# Fitting a small helical binder to a patchwork surface

Burying a hydrophobic patch is harder when polar groups surround it: the binder must fit the greasy part while supplying partners for the neighbors it shields from water. The site on this DinB-like domain-containing protein posed that problem, with isoleucine, valine and phenylalanine set among histidines, tyrosines and charges of both signs.

Target sequence: MKKISVLTLLLISIQSFSQEKNYFFEIEDFQDNYSENAVVSRFLHSVGFRYYWATEGLNENDLKYKPSDTGISTRATLEHIYTLAIIINSGIKDIKVERSESYPELSYKELRENTLKLTKESIDLILKYSEDDFNSSKVRFGDQGYDFYNLFHGPISDSLYHIGQVVSYRRSSGNPIPRGVNHFLGKKM

Starting minibinder, 66 residues: SEDEEIEEAEEEIEELFEEAKGSGDEDDDDKIFNAIMMLELTHPHNGLGYQTVRKLMKKYEKRKAQ

Modelled complex:
Amino acid sequence: MKKISVLTLLLISIQSFSQEKNYFFEIEDFQDNYSENAVVSRFLHSVGFRYYWATEGLNENDLKYKPSDTGISTRATLEHIYTLAIIINSGIKDIKVERSESYPELSYKELRENTLKLTKESIDLILKYSEDDFNSSKVRFGDQGYDFYNLFHGPISDSLYHIGQVVSYRRSSGNPIPRGVNHFLGKKM
Amino acid sequence: SEDEEIEEAEEEIEELFEEAKGSGDEDDDDKIFNAIMMLELTHPHNGLGYQTVRKLMKKYEKRKAQ
Repeated sequence: MKKISVLTLLLISIQSFSQEKNYFFEIEDFQDNYSENAVVSRFLHSVGFRYYWATEGLNENDLKYKPSDTGISTRATLEHIYTLAIIINSGIKDIKVERSESYPELSYKELRENTLKLTKESIDLILKYSEDDFNSSKVRFGDQGYDFYNLFHGPISDSLYHIGQVVSYRRSSGNPIPRGVNHFLGKKM
Repeated sequence: SEDEEIEEAEEEIEELFEEAKGSGDEDDDDKIFNAIMMLELTHPHNGLGYQTVRKLMKKYEKRKAQ
């Protein structure tokens, strides 16, 4: 067995720590490419970044909070955002949407992890999109197919809207988002 | 009111379930699912809407499992 130097072990540790950082912890610097798929993927990255920090460190009191008797809870809002992530991902795959009535078996952390995984997969798939893919993919509820552009003003915009609500609800339940989230730059300072 | 719109949509979807009763037709399943998804996407913050969608989806899942 070959011995590994102290320097090699240090370099491995630095790389391992860097590789363990969540993809949505921050948004990487742009690579000067404004193709249609790159622009759409960056919007999805922004959704994921905002979601990541909006949902970080939620406790049970936060999850139960409702803005009014006729409103929905933060937990229910997260379930809705997850459904939106499923719709986005399914539309990009050009497949029928499949979803459950609710997700009572998922902890908030599992729900959050699943939402982020779908969003990452959606980014990876969009980066491979051609103009023909944008023109042919549909949002499919059963046999009813809606043109792909409905994803933009539908579930993508809805996701940002609902994420903003979670940020506001957290302030009301006494556990605002962490300090140092720079939404303009996409960085955690 | 938004609650009345949700109740009307629920009634329409219940009619779709009744029309599909005993059919097993995939087209009936697709119509029901599309109607439920439209209800959810038009009333995302309404508590009655949220509970109604969950109830209808549970009924849809039961039908699909048969």

Each design made one substitution in the template, meaning the best binder so far. All structures and effects on binding were computed predictions, not measurements.

## 1. R to N at position 54

Judged against the template, R to N at position 54 conferred little change in predicted binding. R54, in the binder's third helix, had formed a salt bridge with target E101 and rested against S102. The shorter, neutral asparagine only grazed target R99. The salt bridge apparently contributed little, as is common for ion pairs near water. The template kept R54.

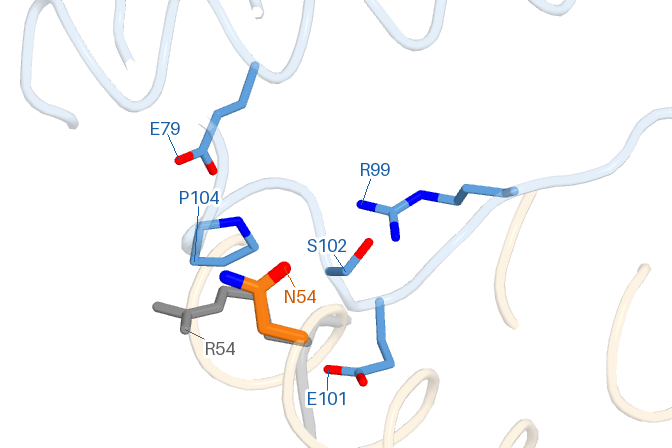
R to N at position 54 near target R99, E101 and S102, with the old side chain in gray, the new in orange and target residues in blue. Throughout, dashed lines are the polar contacts of just the one model drawn; the description keeps to bonds found in a majority of the models.

## 2. D to N at position 30

The predicted effect of D to N at position 30 was neutral. In the binder's second helix, D30 had paired with target K96 and hydrogen-bonded to the backbone of D143, close to that residue's negative charge. Asparagine still bonded to D143, but shed both attraction and repulsion, which may have canceled out. Binder H45 also lost its hydrogen bond to target Q165. D30 stayed.

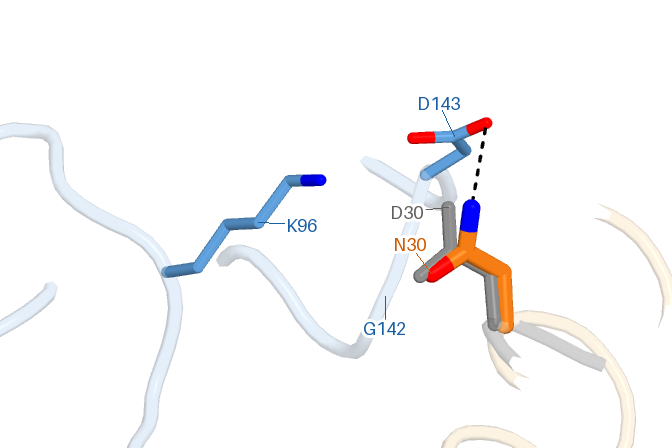
D to N at position 30 beside target K96, G142 and D143.

## 3. N to L at position 34

With N to L at position 34, recognition of the target was predicted to deteriorate sharply. N34, in the second helix, had nestled against target F141 and Q144 and hydrogen-bonded to Y146. Leucine is similar in size but cannot make that bond, a plausible cause of the drop. The variant could not be placed reliably on the target, leaving its contacts unknown, and it was set aside.

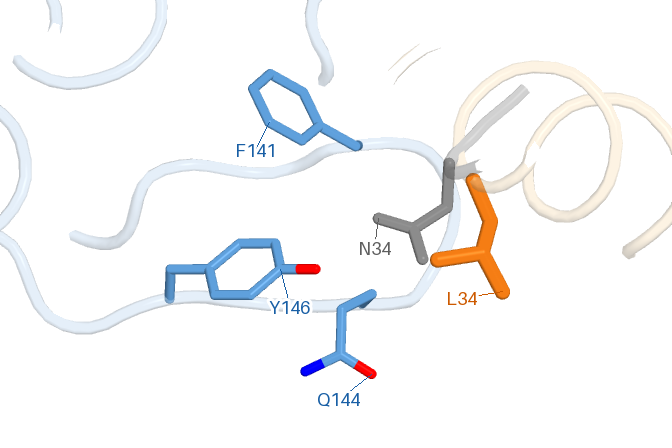
N to L at position 34, overlaid on the template's pose, with target F141, Q144 and Y146.

## 4. N to D at position 34

N to D at position 34 was computed to be roughly neutral. Aspartate preserved the packing against target F141 and Q144 and the bond to Y146, although binder H45 slipped off target Y161. Beside the leucine result, this suggested that accepting a hydrogen bond mattered more here than charge. The template retained N34.

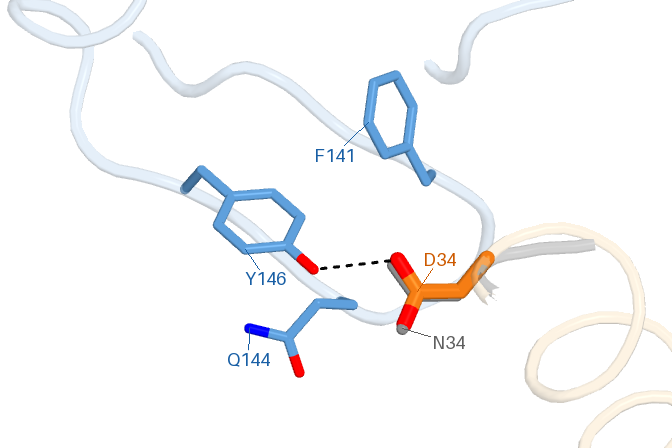
N to D at position 34 with target F141, Q144 and Y146.

## 5. M to F at position 37

Compared with the template, M to F at position 37 greatly diminished predicted binding. M37 had reached from the second helix to target I87, R99 and F141. Phenylalanine touched these plus T83 and V97, but its neighbors suffered: binder D30 and N34 lost their hydrogen bonds to target D143 and Y146, and binder F33 left F141. The rigid ring probably wedged open a spot that flexible methionine fitted. M37 remained.

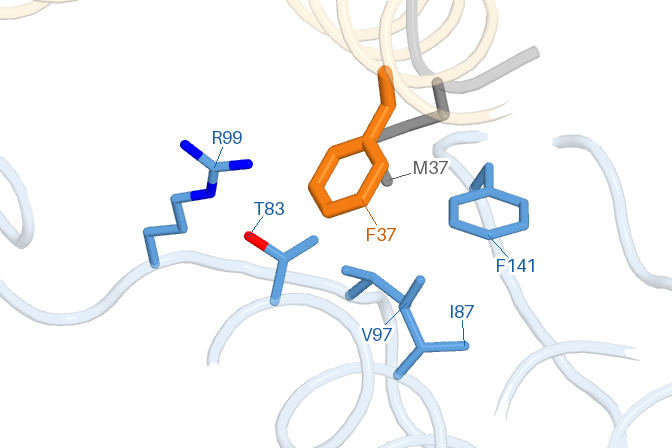
M to F at position 37 among target T83, I87, V97, R99 and F141.

## 6. F to W at position 33

The modelled effect of F to W at position 33 was unfavorable. F33, also in the second helix, had lain against target V97, R99 and F141. Tryptophan kept the latter two contacts and hydrogen-bonded to the V97 backbone. However, binder M37 lost target I87, and binder P44 lost H80 and H162. The larger ring may have shifted the binder at a cost the new bond could not repay, and F33 was kept.

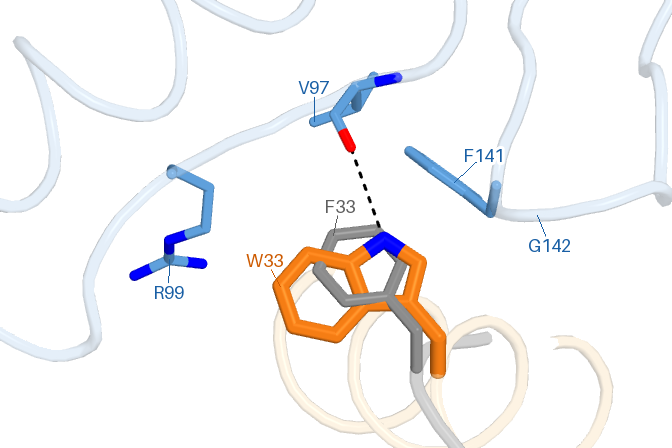
F to W at position 33 near target V97, R99 and F141.

## 7. L to H at position 41

After L to H at position 41, recognition was expected to weaken. Late in the second helix, L41 had covered target I87 and F141; histidine reached only F141. Again, binder M37 parted from I87, and binder P44 from target H80 and H162. A polar ring seemed a poor match for this greasy patch, and leucine stayed.

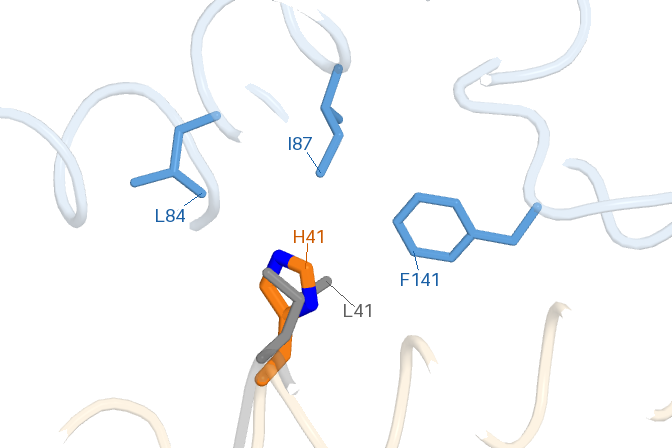
L to H at position 41 with target L84, I87 and F141.

## 8. E to Q at position 61

E to Q at position 61 gave a better predicted binder. In the third helix, E61 had leaned on target S100 and E101, bonding to the E101 backbone. Glutamine bonded to the backbone of target R99 instead. Removing a negative charge near E101 may have helped, as may the amide's ability to donate hydrogen bonds. Binder R54 lost its salt bridge, which again looked dispensable. Q61 entered the template.

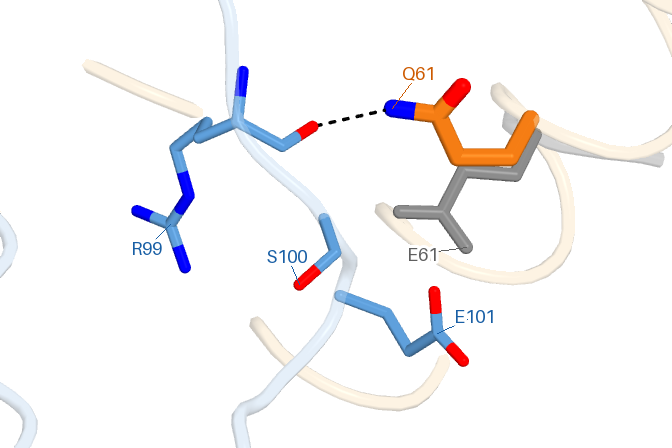
E to Q at position 61 alongside target R99, S100 and E101.

## 9. D to E at position 30

Against the updated template, D to E at position 30 reduced predicted binding. Glutamate made the same contacts with target K96, G142 and D143, so these did not explain the result. Elsewhere, binder E26 lost its salt bridge to K96, and binder E40 came off target H80, hinting that the extra length disturbed the fit. D30 was retained.

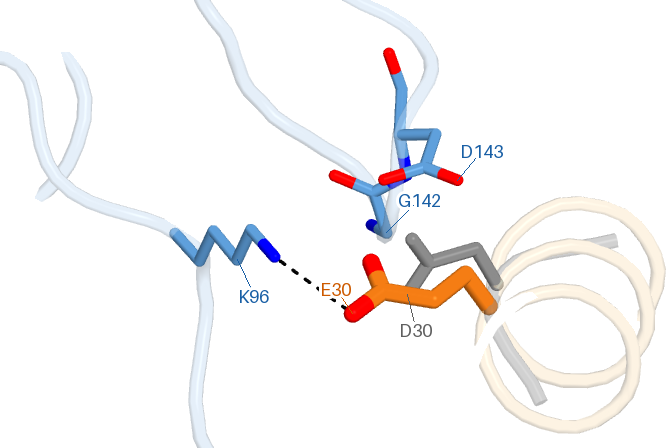
D to E at position 30 beside target K96, G142 and D143.

## 10. H to E at position 45

The computed effect of H to E at position 45 was favorable. H45, in the loop between the binder's second and third helices, had touched target Y161 and H162 and hydrogen-bonded to Q165. Glutamate maintained these interactions and added a hydrogen bond to Y161. A carboxylate is a good acceptor for a tyrosine hydroxyl, which likely accounted for the gain, though some packing shifted elsewhere. E45 was carried forward with Q61.

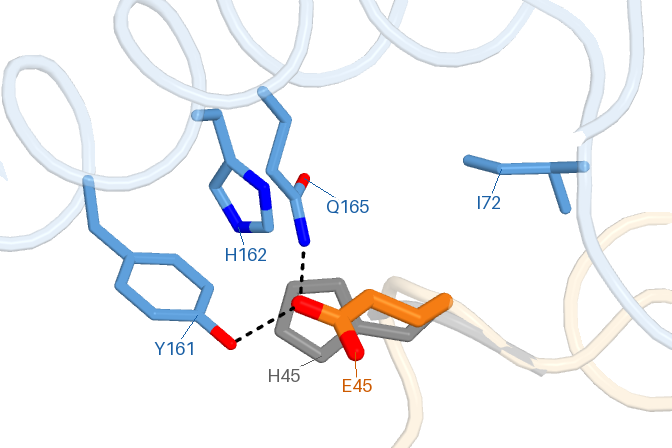
H to E at position 45 facing target Y161, H162 and Q165.

## 11. N to S at position 46

With N to S at position 46, recognition was predicted to continue essentially unaltered. In this loop position, both side chains merely brushed target T70 and I72, so there was presumably little to lose. The template kept N46.

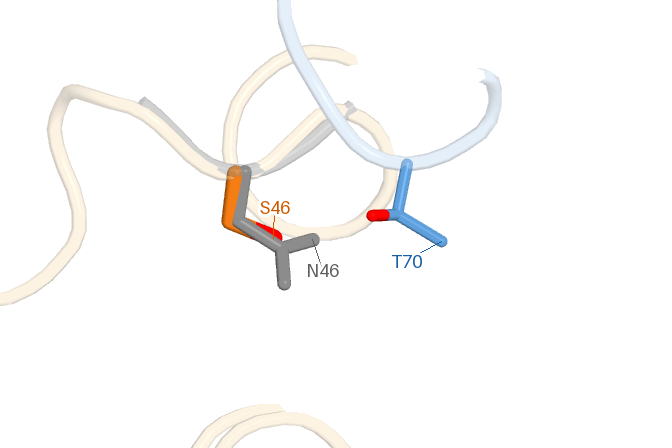
N to S at position 46 near target T70.

## 12. E to R at position 45

E to R at position 45 yielded a worse predicted binder. Arginine gave up glutamate's hydrogen bonds to target Y161 and Q165, lying against I72, H80 and H162. Binder P44 lost both target histidines, and binder Y50 lost its bond to target E79. The long cation could not serve as an acceptor and may have crowded the loop. E45 stayed.

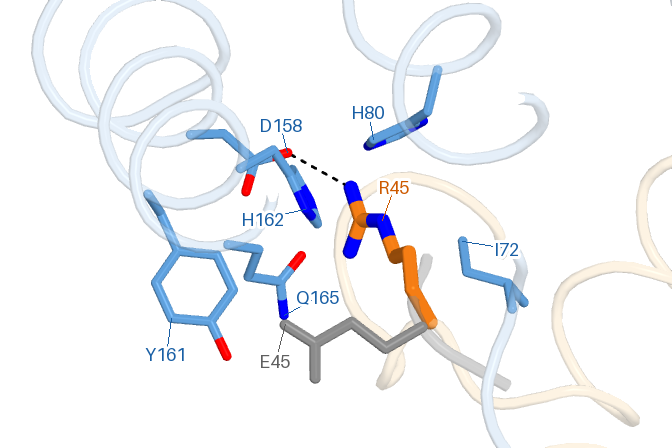
E to R at position 45 among target I72, H80, Y161, H162 and Q165.

## 13. P to Q at position 44

Relative to the template, P to Q at position 44 left predicted binding about the same. The loop proline had sat against target H80 and H162; glutamine hydrogen-bonded to both and to D158. Those bonds perhaps only repaid the cost of dehydrating and ordering a flexible residue. P44 remained.

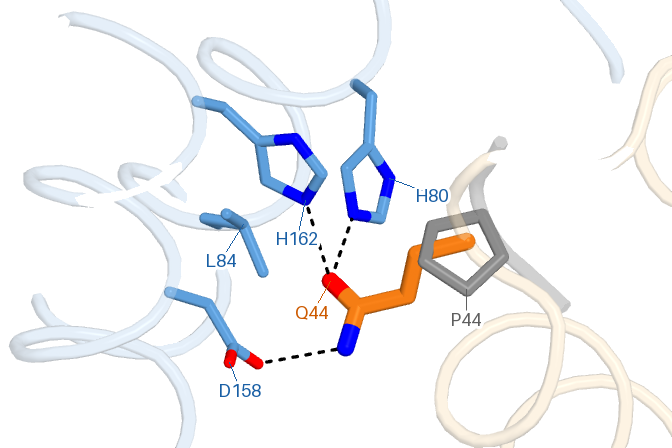
P to Q at position 44 with target H80, D158 and H162.

## 14. K to D at position 64

The predicted effect of K to D at position 64 was strongly unfavorable. Neither residue, near the end of the third helix, made a lasting contact with the target. Binder L41 lost its packing with target I87, and binder Y50 with E79, but the contacts did not show why. Aspartate might have destabilized the helix end or been repelled by acidic target residues. K64 was kept.

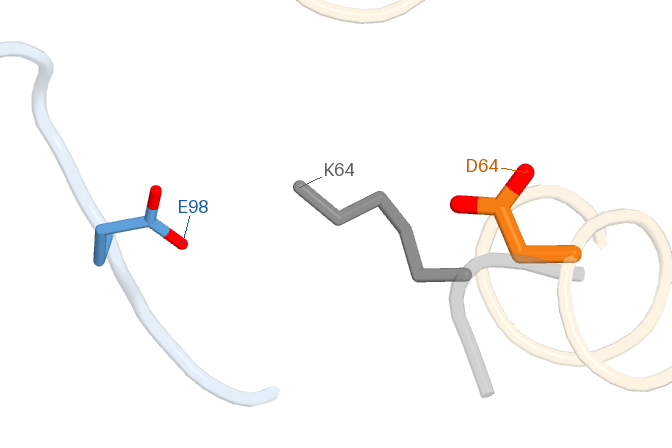
K to D at position 64 with target E98.

## 15. G to E at position 47

With G to E at position 47, recognition was predicted to improve. G47, at the start of the third helix, had offered only a backbone hydrogen bond to target T70. Glutamate kept it, packed against T70 and formed a salt bridge with target K66. Binder E40 also gained a hydrogen bond to target H80 and packing with H80 and T83. The new charge pair plausibly helped seat the binder, and E47 joined the template.

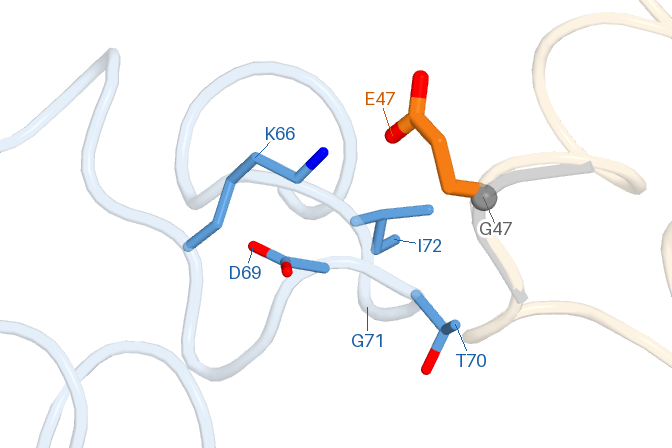
G to E at position 47 near target K66 and T70.

## What this target wants from a binder

Design 15 was the best overall, combining E45, E47 and Q61, and was predicted to bind far better than the start.

Final sequence: SEDEEIEEAEEEIEELFEEAKGSGDEDDDDKIFNAIMMLELTHPENELGYQTVRKLMKKYQKRKAQ

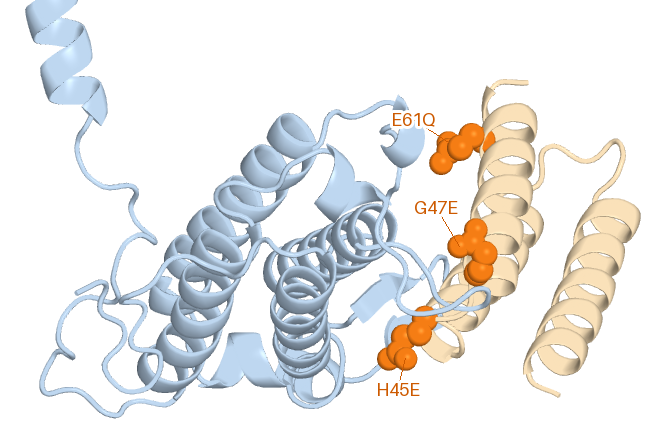
The final complex, with the target in pale blue, the binder in pale orange and the substituted side chains as orange spheres.

The predictions favored a closely fitted hydrophobic core, with binder F33, M37 and L41 covering target I87, V97 and F141. Beside it, position 34 appeared to need a small hydrogen-bond acceptor, N or D, for target Y146, while position 30 preferred short D or N over E.

Around that core, the predictions favored glutamate at 45 for target Y161 and Q165, glutamate at 47 for target K66, and neutral glutamine at 61 for the backbone of target R99. Binder positions 44, 46 and 54 each tolerated the one alternative tried.

The modelled results argued against bulkier rings at 33 and 37, histidine at 41, leucine at 34, arginine at 45 and aspartate at 64. Extra contacts alone were a poor guide, especially when neighboring residues lost their own.